User: The target is a SprT-like domain-containing protein from Verrucomicrobiota, possibly just one domain of it, and the binder is a nanobody.

Target sequence: MRSQRTEASIQSMLECVFNKLKDWSVIWGYTLLPRTLNIEFIPAEDPDLGKCHFASNTVFLNASLLQSGKESLLLETLCHEAAHWMAFRRHGLGIESHGPEWEAYMRKAGFEPRAHYHDQ

Starting nanobody: QVQLQESGGGLVQPGGSLRLSCIASGRTSSIFEIGWFRQVPGKERTFVSGIFWRNGVTYYVNSVKGRFTISRDRAKNTVYLQMNSLKPEDTAVYYCAALSRETQRYYWGQGTQVTVSS

The two are predicted to dock like this:
């Protein structure tokens, strides 16, 4: 007889994305984050790994990140862009994009702030 | 809630083709992504291919890239998986699953058997 747990152990990388937004919402003190921030995936051919578009409350992630072996890079890219959104939401668009506000959100989530991480 | 129904499975010889269909109903406005997964008896379910509902962006595991094509017909709330150049290792029960933006959970179909005879 199979275990009573669900098949959640084979969940997609996309469930991990939403689970992390939920975790970070607690850490960052904004519990509505998973429902407010839109996530969209862009084609693998796009040169950018991620983008934050504050006006539409949207983080874009490159679909190339949805591959075996790219799990850490996917989550770091998501955190990078979501931290931008959080920093702009809390402190306004006039702040330095990779400044102390953004860095604080990154560190709270357990990531070392790196302004550029293409190809990782 | 989103409800899904697969069809199109069957028995095929190596090198052959099948087209799977997945019809979504119920709360289809909440769909973020529909994916195909497959499961061999005694093993965990594994991801095969997915399509993002709003913009149609697709993605694939490497083992099926170039052989499988996922597509959608939004008017019919249907996702297709065209499987070409089938191999015995593609034999599995294939599930479609919809990830709801609202609940952030997958909702699963019943599965359809694909058998590629060696």
């Amino acid at each position: 007889m199979r275990s009573q747990r669900t098949e959640a152990s084979i969940q997609s990388m996309l469930e991990c994305v939403f689970n992390k937004l939920k975790d970070w919402s607690v850490i960052w003190g904004y519990t509505l984050l998973p429902r407010t921030l839109n996530i969209e995936f862009i084609p693998a051919e796009d040169p950018d790994l991620g983008k934050c578009h504050f006006a539409s409350n949207t983080v874009f992630l490159n679909a190339s990140l949805l591959q075996s072996g790219k799990e850490s890079l996917l989550l770091e890219t998501l955190c990078h862009e979501a931290a931008h959104w959080m920093a702009f939401r809390r402190h306004g668009l006039g702040i330095e994009s990779h400044g102390p506000e953004w860095e604080a959100y990154m560190r709270k989530a357990g990531f070392e702030p790196r302004a550029h991480y293409h190809d990782q | 809630q989103v409800q899904l129904q697969e069809s199109g499975g069957g028995l095929v010889q190596p090198g052959g083709s099948l087209r799977l269909s997945c019809i979504a109903s119920g709360r289809t406005s909440s769909i973020f992504e529909i994916g195909w997964f497959r499961q061999v008896p005694g093993k965990e379910r594994t991801f095969v291919s997915g399509i993002f509902w709003r913009n149609g962006v697709t993605y694939y595991v490497n083992s099926v890239k170039g052989r499988f094509t996922i597509s959608r017909d939004r008017a019919k709330n249907t996702v297709y998986l065209q499987m070409n150049s089938l191999k015995p290792e593609d034999t599995a029960v294939y599930y479609c699953a919809a990830l709801s933006r609202e609940t952030q959970r997958y909702y699963w179909g019943q599965g359809t058997q694909v058998t590629v005879s060696s």

What does the site look like?

Reply: It combines a helical face, including target Gln11, Leu14, Glu15 and Phe18, with a strand from Ile39 to Ile42 and nearby Pro43 and Leu66. All structures and outcomes here come from computation, not from binding measurements. Numbering runs sequentially along each chain, without an antibody scheme.

In the binder's CDR1, Phe32 rests against target Phe18 and Phe41. CDR2 covers the strand, Leu14 and Leu66, while CDR3 meets the helical face.

User: What does N55P+Y59F+Y106M do in the first round?

Reply: The modelled interface deteriorates sharply. Originally, binder Asn55 hydrogen-bonds to the backbone of target Phe41, while Tyr59 and Tyr106 lie against target Leu66 and Glu15. The variant has no reliable pose. Proline cannot reproduce the asparagine's side-chain hydrogen bond, but any of the substitutions could be responsible.

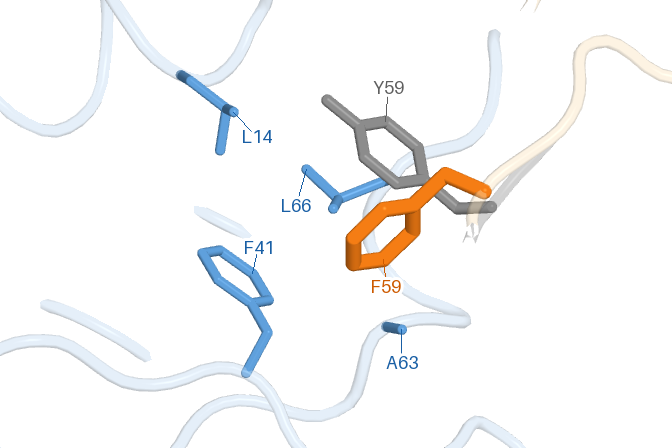
Y59F is overlaid on the earlier pose, with the old side chain gray, the new one orange, and target Leu14, Phe41, Ala63 and Leu66 blue. Only one of the repeated predictions is pictured each time, with dashes for its possible hydrogen bonds; only those that persist from model to model count as bonds in the text.

User: What about N55L+V57G+Y59S, all in CDR2?

Reply: It comes out far behind the starting design in the prediction, with no dependable placement. Leucine lacks Asn55's amide, glycine removes the side chain touching target Ile42 and Pro43, and serine replaces the ring against target Leu66. Their separate costs are unknown.

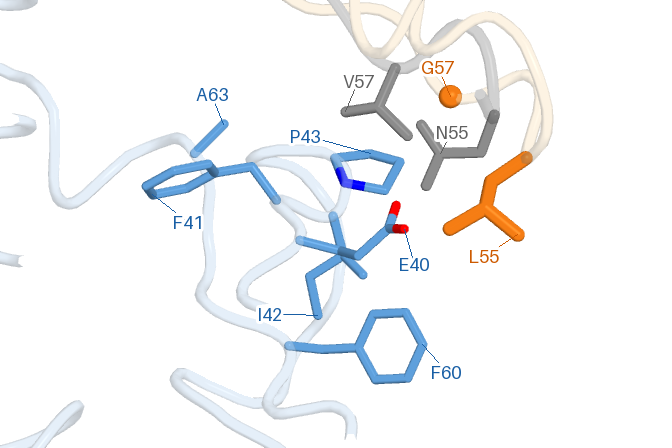
N55L and V57G are shown with target Glu40, Phe41, Ile42 and Pro43.

User: And N55S+V57I+Q104Y?

Reply: Computed binding goes down steeply, and the new contacts are uncertain. The binder's hydrogen-bonding side chain at 55 shortens, while bulk is added where Val57 meets the target strand and Gln104 meets target Phe18. Either lost reach or crowding could contribute.

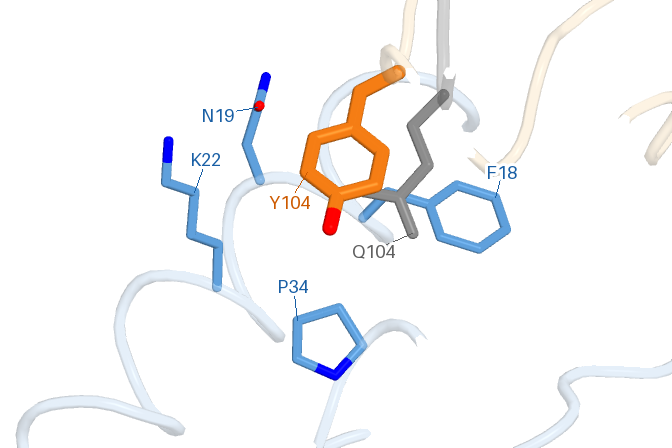
Q104Y appears with target Phe18, Asn19 and Lys22.

User: How does F52I+R54H+N55V fare?

Reply: It is expected to reduce affinity greatly. In the starting CDR2, Phe52 sits against target Leu14, Phe41 and Leu66, and Arg54 forms a salt bridge with target Glu40. The variant cannot be placed reliably, perhaps because it gives up an aromatic ring, a dependable positive charge and Asn55's amide together.

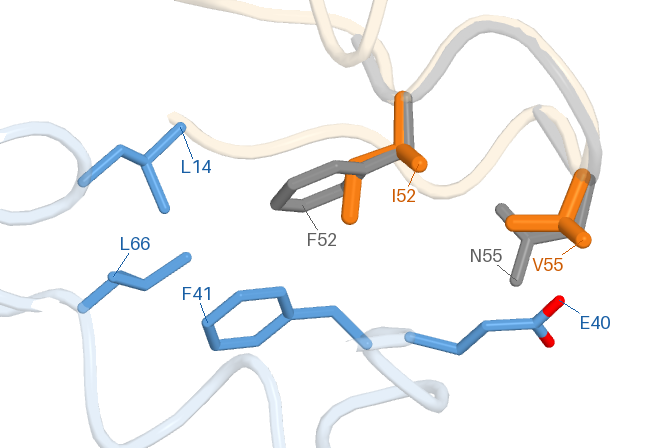
F52I and N55V are overlaid on the earlier pose beside target Leu14, Glu40, Phe41 and Leu66.

User: What happens with Y59F alone?

Reply: The prediction puts it far behind the start, without a trustworthy pose. Phenylalanine keeps the ring that meets target Leu66 and lacks only the hydroxyl. That suggests the hydroxyl matters in this design, although the packing contact does not explain why.

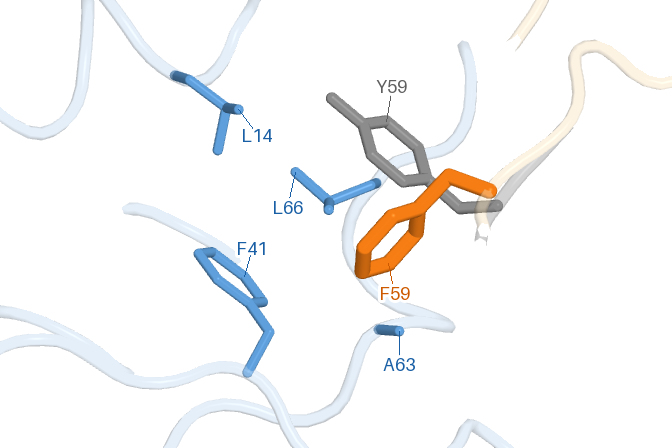
Y59F is superimposed on the earlier pose near target Leu14, Phe41, Ala63 and Leu66.

User: What about R101G in CDR3?

Reply: Computed binding drops heavily, and no clear pose emerges. Binder Arg101 has no persistent target contact beforehand, so the contacts offer no explanation. Glycine might make the loop too flexible to hold its shape.

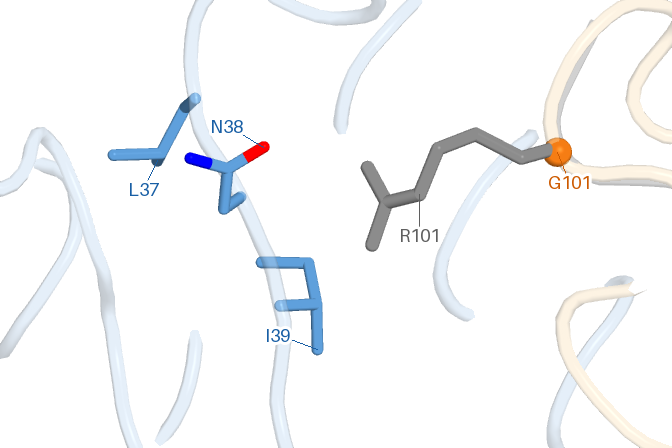
R101G is laid onto the earlier pose with target Leu37, Asn38 and Ile39.

User: What does S29F+E33T+E102V do?

Reply: The modelled interface improves, making this the best design so far, and all three substitutions carry forward. Binder positions 29 in CDR1 and 102 in CDR3 make no lasting target contact before or after. Glu33 lies against target Leu14, whereas Thr33 only grazes it, and binder Arg101 now settles against target Phe18. Removing a charge beside a hydrophobic leucine may help, but no substitution can be credited individually.

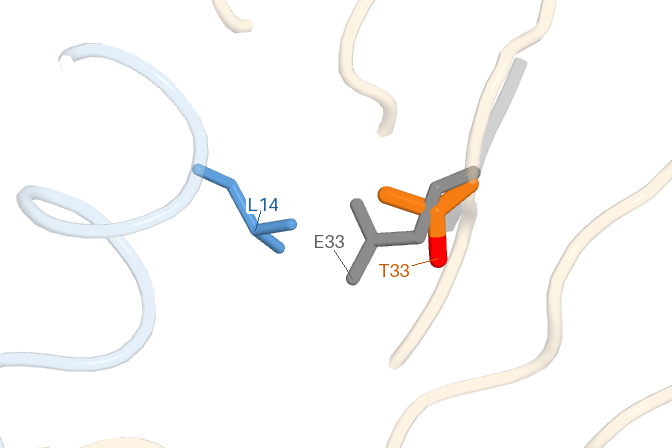
E33T is shown beside target Leu14.

User: On that new background, how does F52T do?

Reply: It falls far behind in the prediction. Binder Thr52 keeps contact with target Phe41 but loses Leu14 and Leu66, suggesting it is too small to span that hydrophobic patch. Binder Val57 gains a contact with target Phe41, and binder Arg101 forms a salt bridge with target Glu40, but these do not compensate.

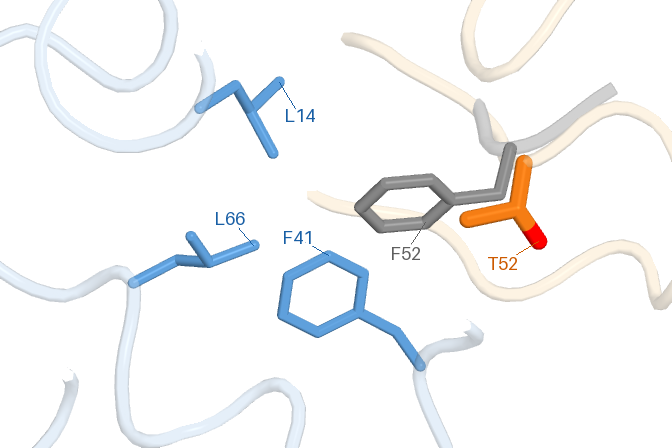
F52T is shown among target Leu14, Phe41 and Leu66.

User: And Y106F?

Reply: This substitution is expected to enhance affinity, and it joins the best design so far. Both rings at this CDR3 position lie against target Gln11 and Glu15, so the contacts alone do not explain the gain. One possibility is that the ring supplies the useful packing, while the hydroxyl costs energy to take out of water.

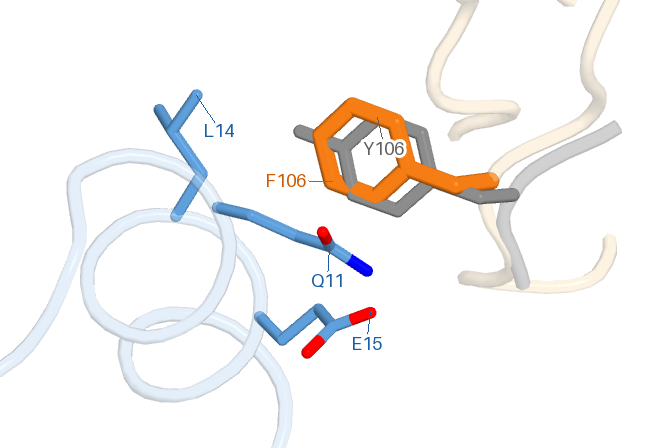
Y106F appears with target Gln11, Leu14 and Glu15.

User: What comes of T33D+S100D+F106Y?

Reply: The modelled interface deteriorates severely, leaving no reliable pose. Aspartate restores a negative charge at binder position 33, beside target Leu14, and adds another at 100, where serine has no steady target contact. Those charges may be unfavorable, but the round also undoes the helpful Y106F.

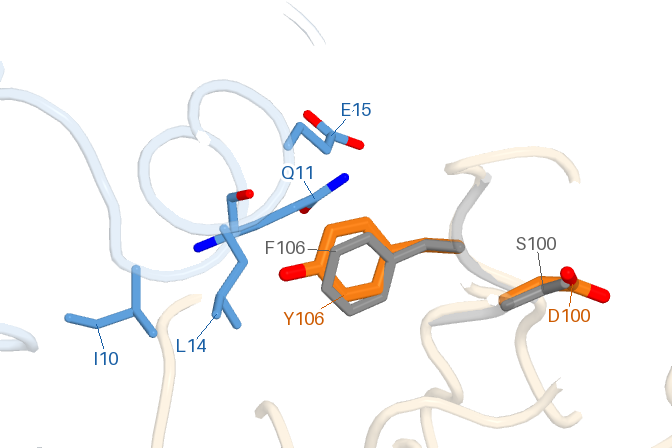
F106Y and S100D are overlaid on the earlier pose with target Ile10, Gln11, Leu14 and Glu15.

User: How about T33D+Q104K+F106Y?

Reply: Computed binding again goes far down, with the placement unresolved. Binder Gln104 normally touches target Phe18 and hydrogen-bonds to target Lys22, which a lysine could repel. However, T33D and F106Y are shared with the previous round, so Q104K need not be the cause.

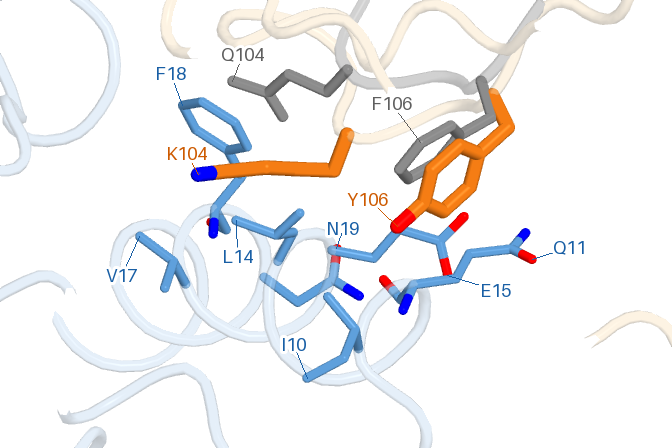
Q104K and F106Y are laid onto the earlier pose near target Gln11, Glu15 and Phe18.

User: What does F52W do?

Reply: A large reduction in affinity is predicted, and the variant has no convincing pose. Tryptophan is still aromatic, but its larger ring system may not fit where binder Phe52 meets target Leu14, Phe41 and Leu66. Together with F52T, this suggests a need for a particular size and shape.

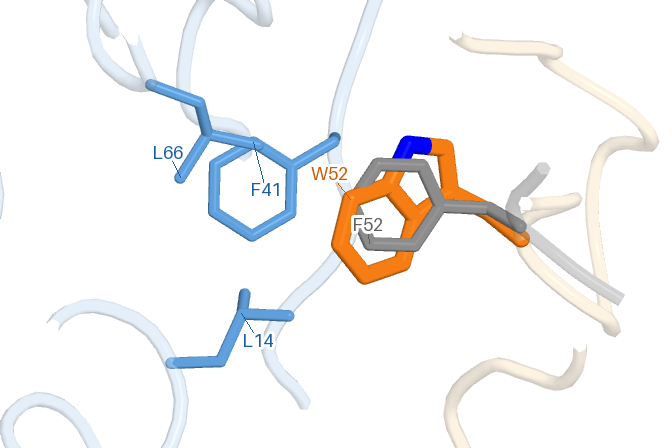
F52W is drawn with target Leu14, Phe41 and Leu66.

User: And F32I in CDR1?

Reply: It comes out far behind the best design so far in the prediction. Binder Phe32 reaches target Phe18, Ile39 and Phe41, whereas isoleucine retains only Phe18. Binder Tyr59 and Leu99 also lose target Leu14, and Gln104 loses its hydrogen bond to target Lys22. The ring seems to bridge helix and strand, helping to seat the other loops.

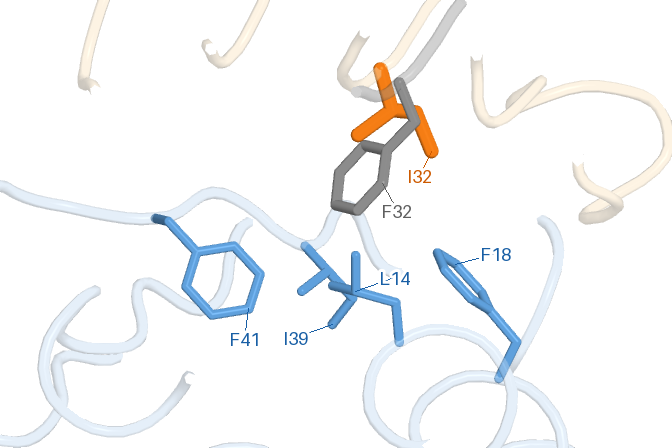
F32I is shown with target Leu14, Phe18, Ile39 and Phe41.

User: What is the result of F52D+Y59M+F106I?

Reply: The modelled interface becomes much poorer, and its new contacts cannot be assigned. The binder loses the rings at 52 and 59, both against target Leu14 and Leu66, and the ring at 106, against target Gln11 and Glu15. Lost packing and a charge facing a hydrophobic patch are both plausible causes.

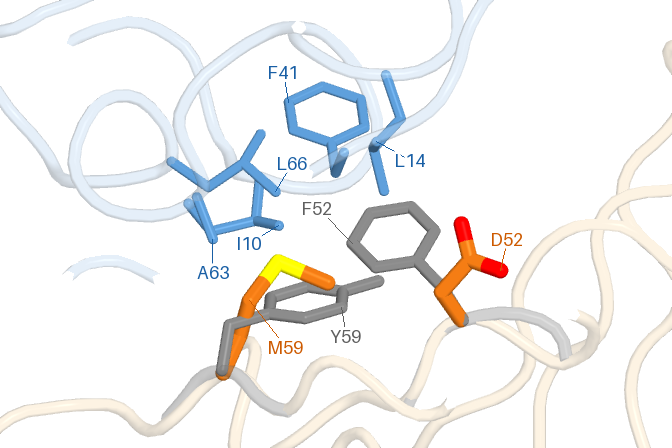
Y59M and F52D are superimposed on the earlier pose with target Ile10, Leu14, Phe41 and Leu66.

User: How does F32V compare?

Reply: Computed binding goes down sharply. Like isoleucine, binder Val32 touches target Phe18 but misses Ile39 and Phe41, and the hydrogen bond from binder Gln104 to target Lys22 disappears again. Hydrophobicity without the ring's reach appears insufficient here.

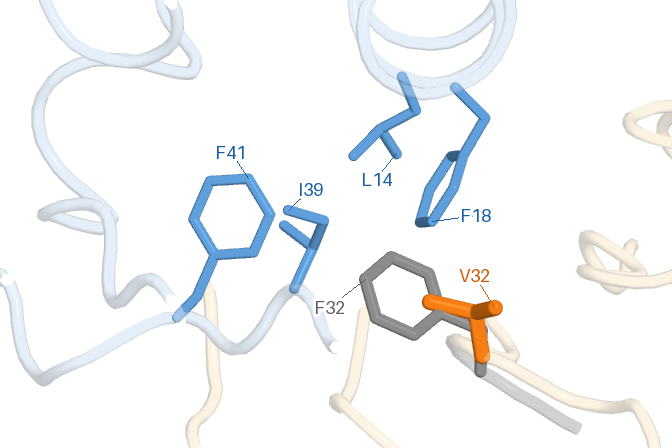
F32V appears among target Leu14, Phe18, Ile39 and Phe41.

User: What about L99F in CDR3?

Reply: It is expected to reduce affinity, though less drastically. Binder Phe99 keeps leucine's contacts with target Leu14 and Phe18 and adds Glu15. Elsewhere, binder Phe52 and Tyr59 lose target Leu14, and framework Phe37 loses target Gln11. The bigger side chain may hold the helix away from the rest of the binder.

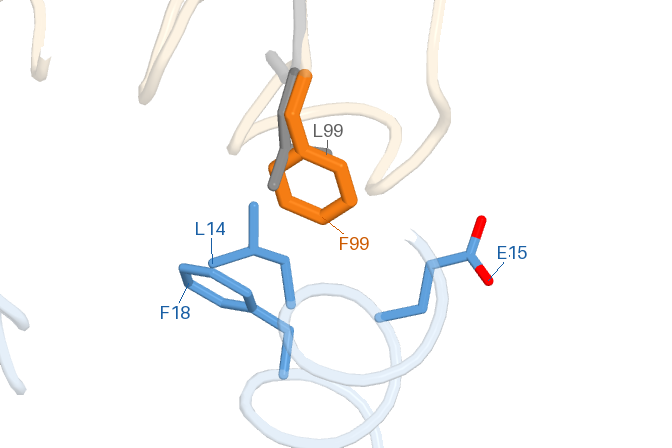
L99F is shown beside target Leu14, Glu15 and Phe18.

User: And T33I+T58S+Y59M?

Reply: This round comes out behind in the prediction. Binder Ile33 meets target Leu14 more fully than threonine does, while Ser58 loses a faint contact with target Ala63. Binder Met59 keeps target Leu66 but trades Leu14 for Ile10 and Ala63. Binder Phe52 also loses target Leu14, and framework Trp108 loses target Gln11, so the new packing may come at the expense of the old.

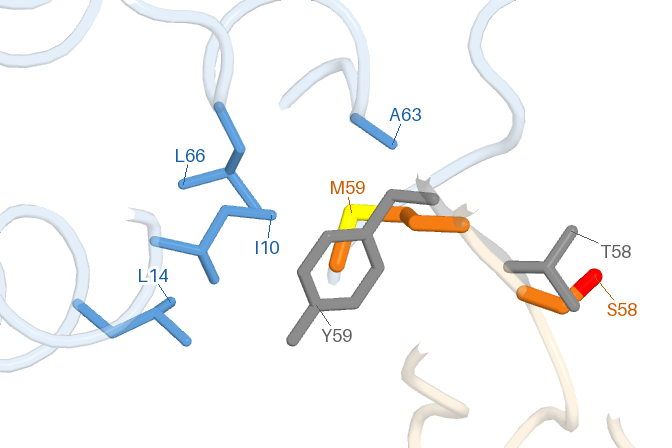
Y59M and T58S are drawn with target Ile10, Leu14, Ala63 and Leu66.

User: What does F52D do by itself?

Reply: The modelled interface deteriorates greatly, with no credible pose. A short, charged aspartate is probably a poor match for target Leu14, Phe41 and Leu66. As with threonine and tryptophan, the result suggests that this patch suits phenylalanine's shape and nonpolar surface.

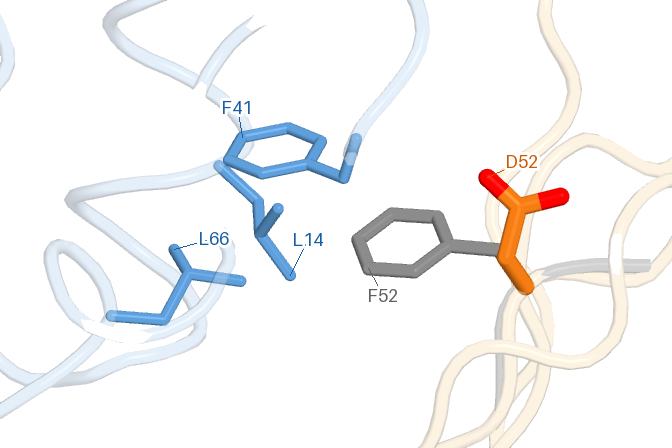
F52D is overlaid on the earlier pose among target Leu14, Phe41 and Leu66.

User: Which design is best overall?

Reply: The one carrying S29F+E33T+E102V+Y106F, which comes out far ahead of the start in the prediction and has a confidently modelled interface.

Its sequence is: QVQLQESGGGLVQPGGSLRLSCIASGRTFSIFTIGWFRQVPGKERTFVSGIFWRNGVTYYVNSVKGRFTISRDRAKNTVYLQMNSLKPEDTAVYYCAALSRVTQRFYWGQGTQVTVSS

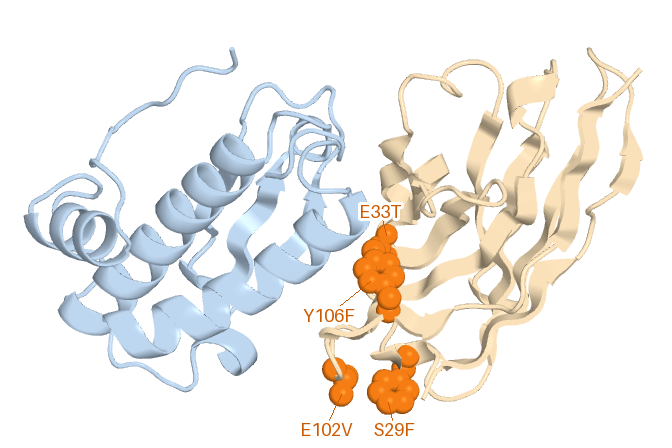
The whole final complex shows the target in pale blue and the binder in pale orange, with side chains that differ from the start as orange spheres.

User: So what does this target want from a binder?

Reply: The predictions favor closely fitted hydrophobic packing. Binder Phe32 spans target Phe18, Ile39 and Phe41, and binder Phe52 spans target Leu14, Phe41 and Leu66. Tyrosine is preferred to phenylalanine at 59, at least in the starting design, while the reverse holds at 106. Leucine suits position 99, against target Leu14 and Phe18. Binder Val57 covers target Ile42 and Pro43, and framework Phe37, Phe47 and Trp108 add packing around target Ile10 and Gln11.

The favored design also keeps polar links from binder Arg54 to target Glu40, Asn55 to the target Phe41 backbone, and Gln104 to target Lys22, although none is tested alone. Likewise, neutral Thr33 is favored only as part of a set with Phe29 and Val102.

The predictions argue against smaller aliphatic residues at 32, a small, charged or oversized residue at 52, phenylalanine at 99 and glycine at 101. More tentatively, they disfavor a negative charge at 33, beside target Leu14.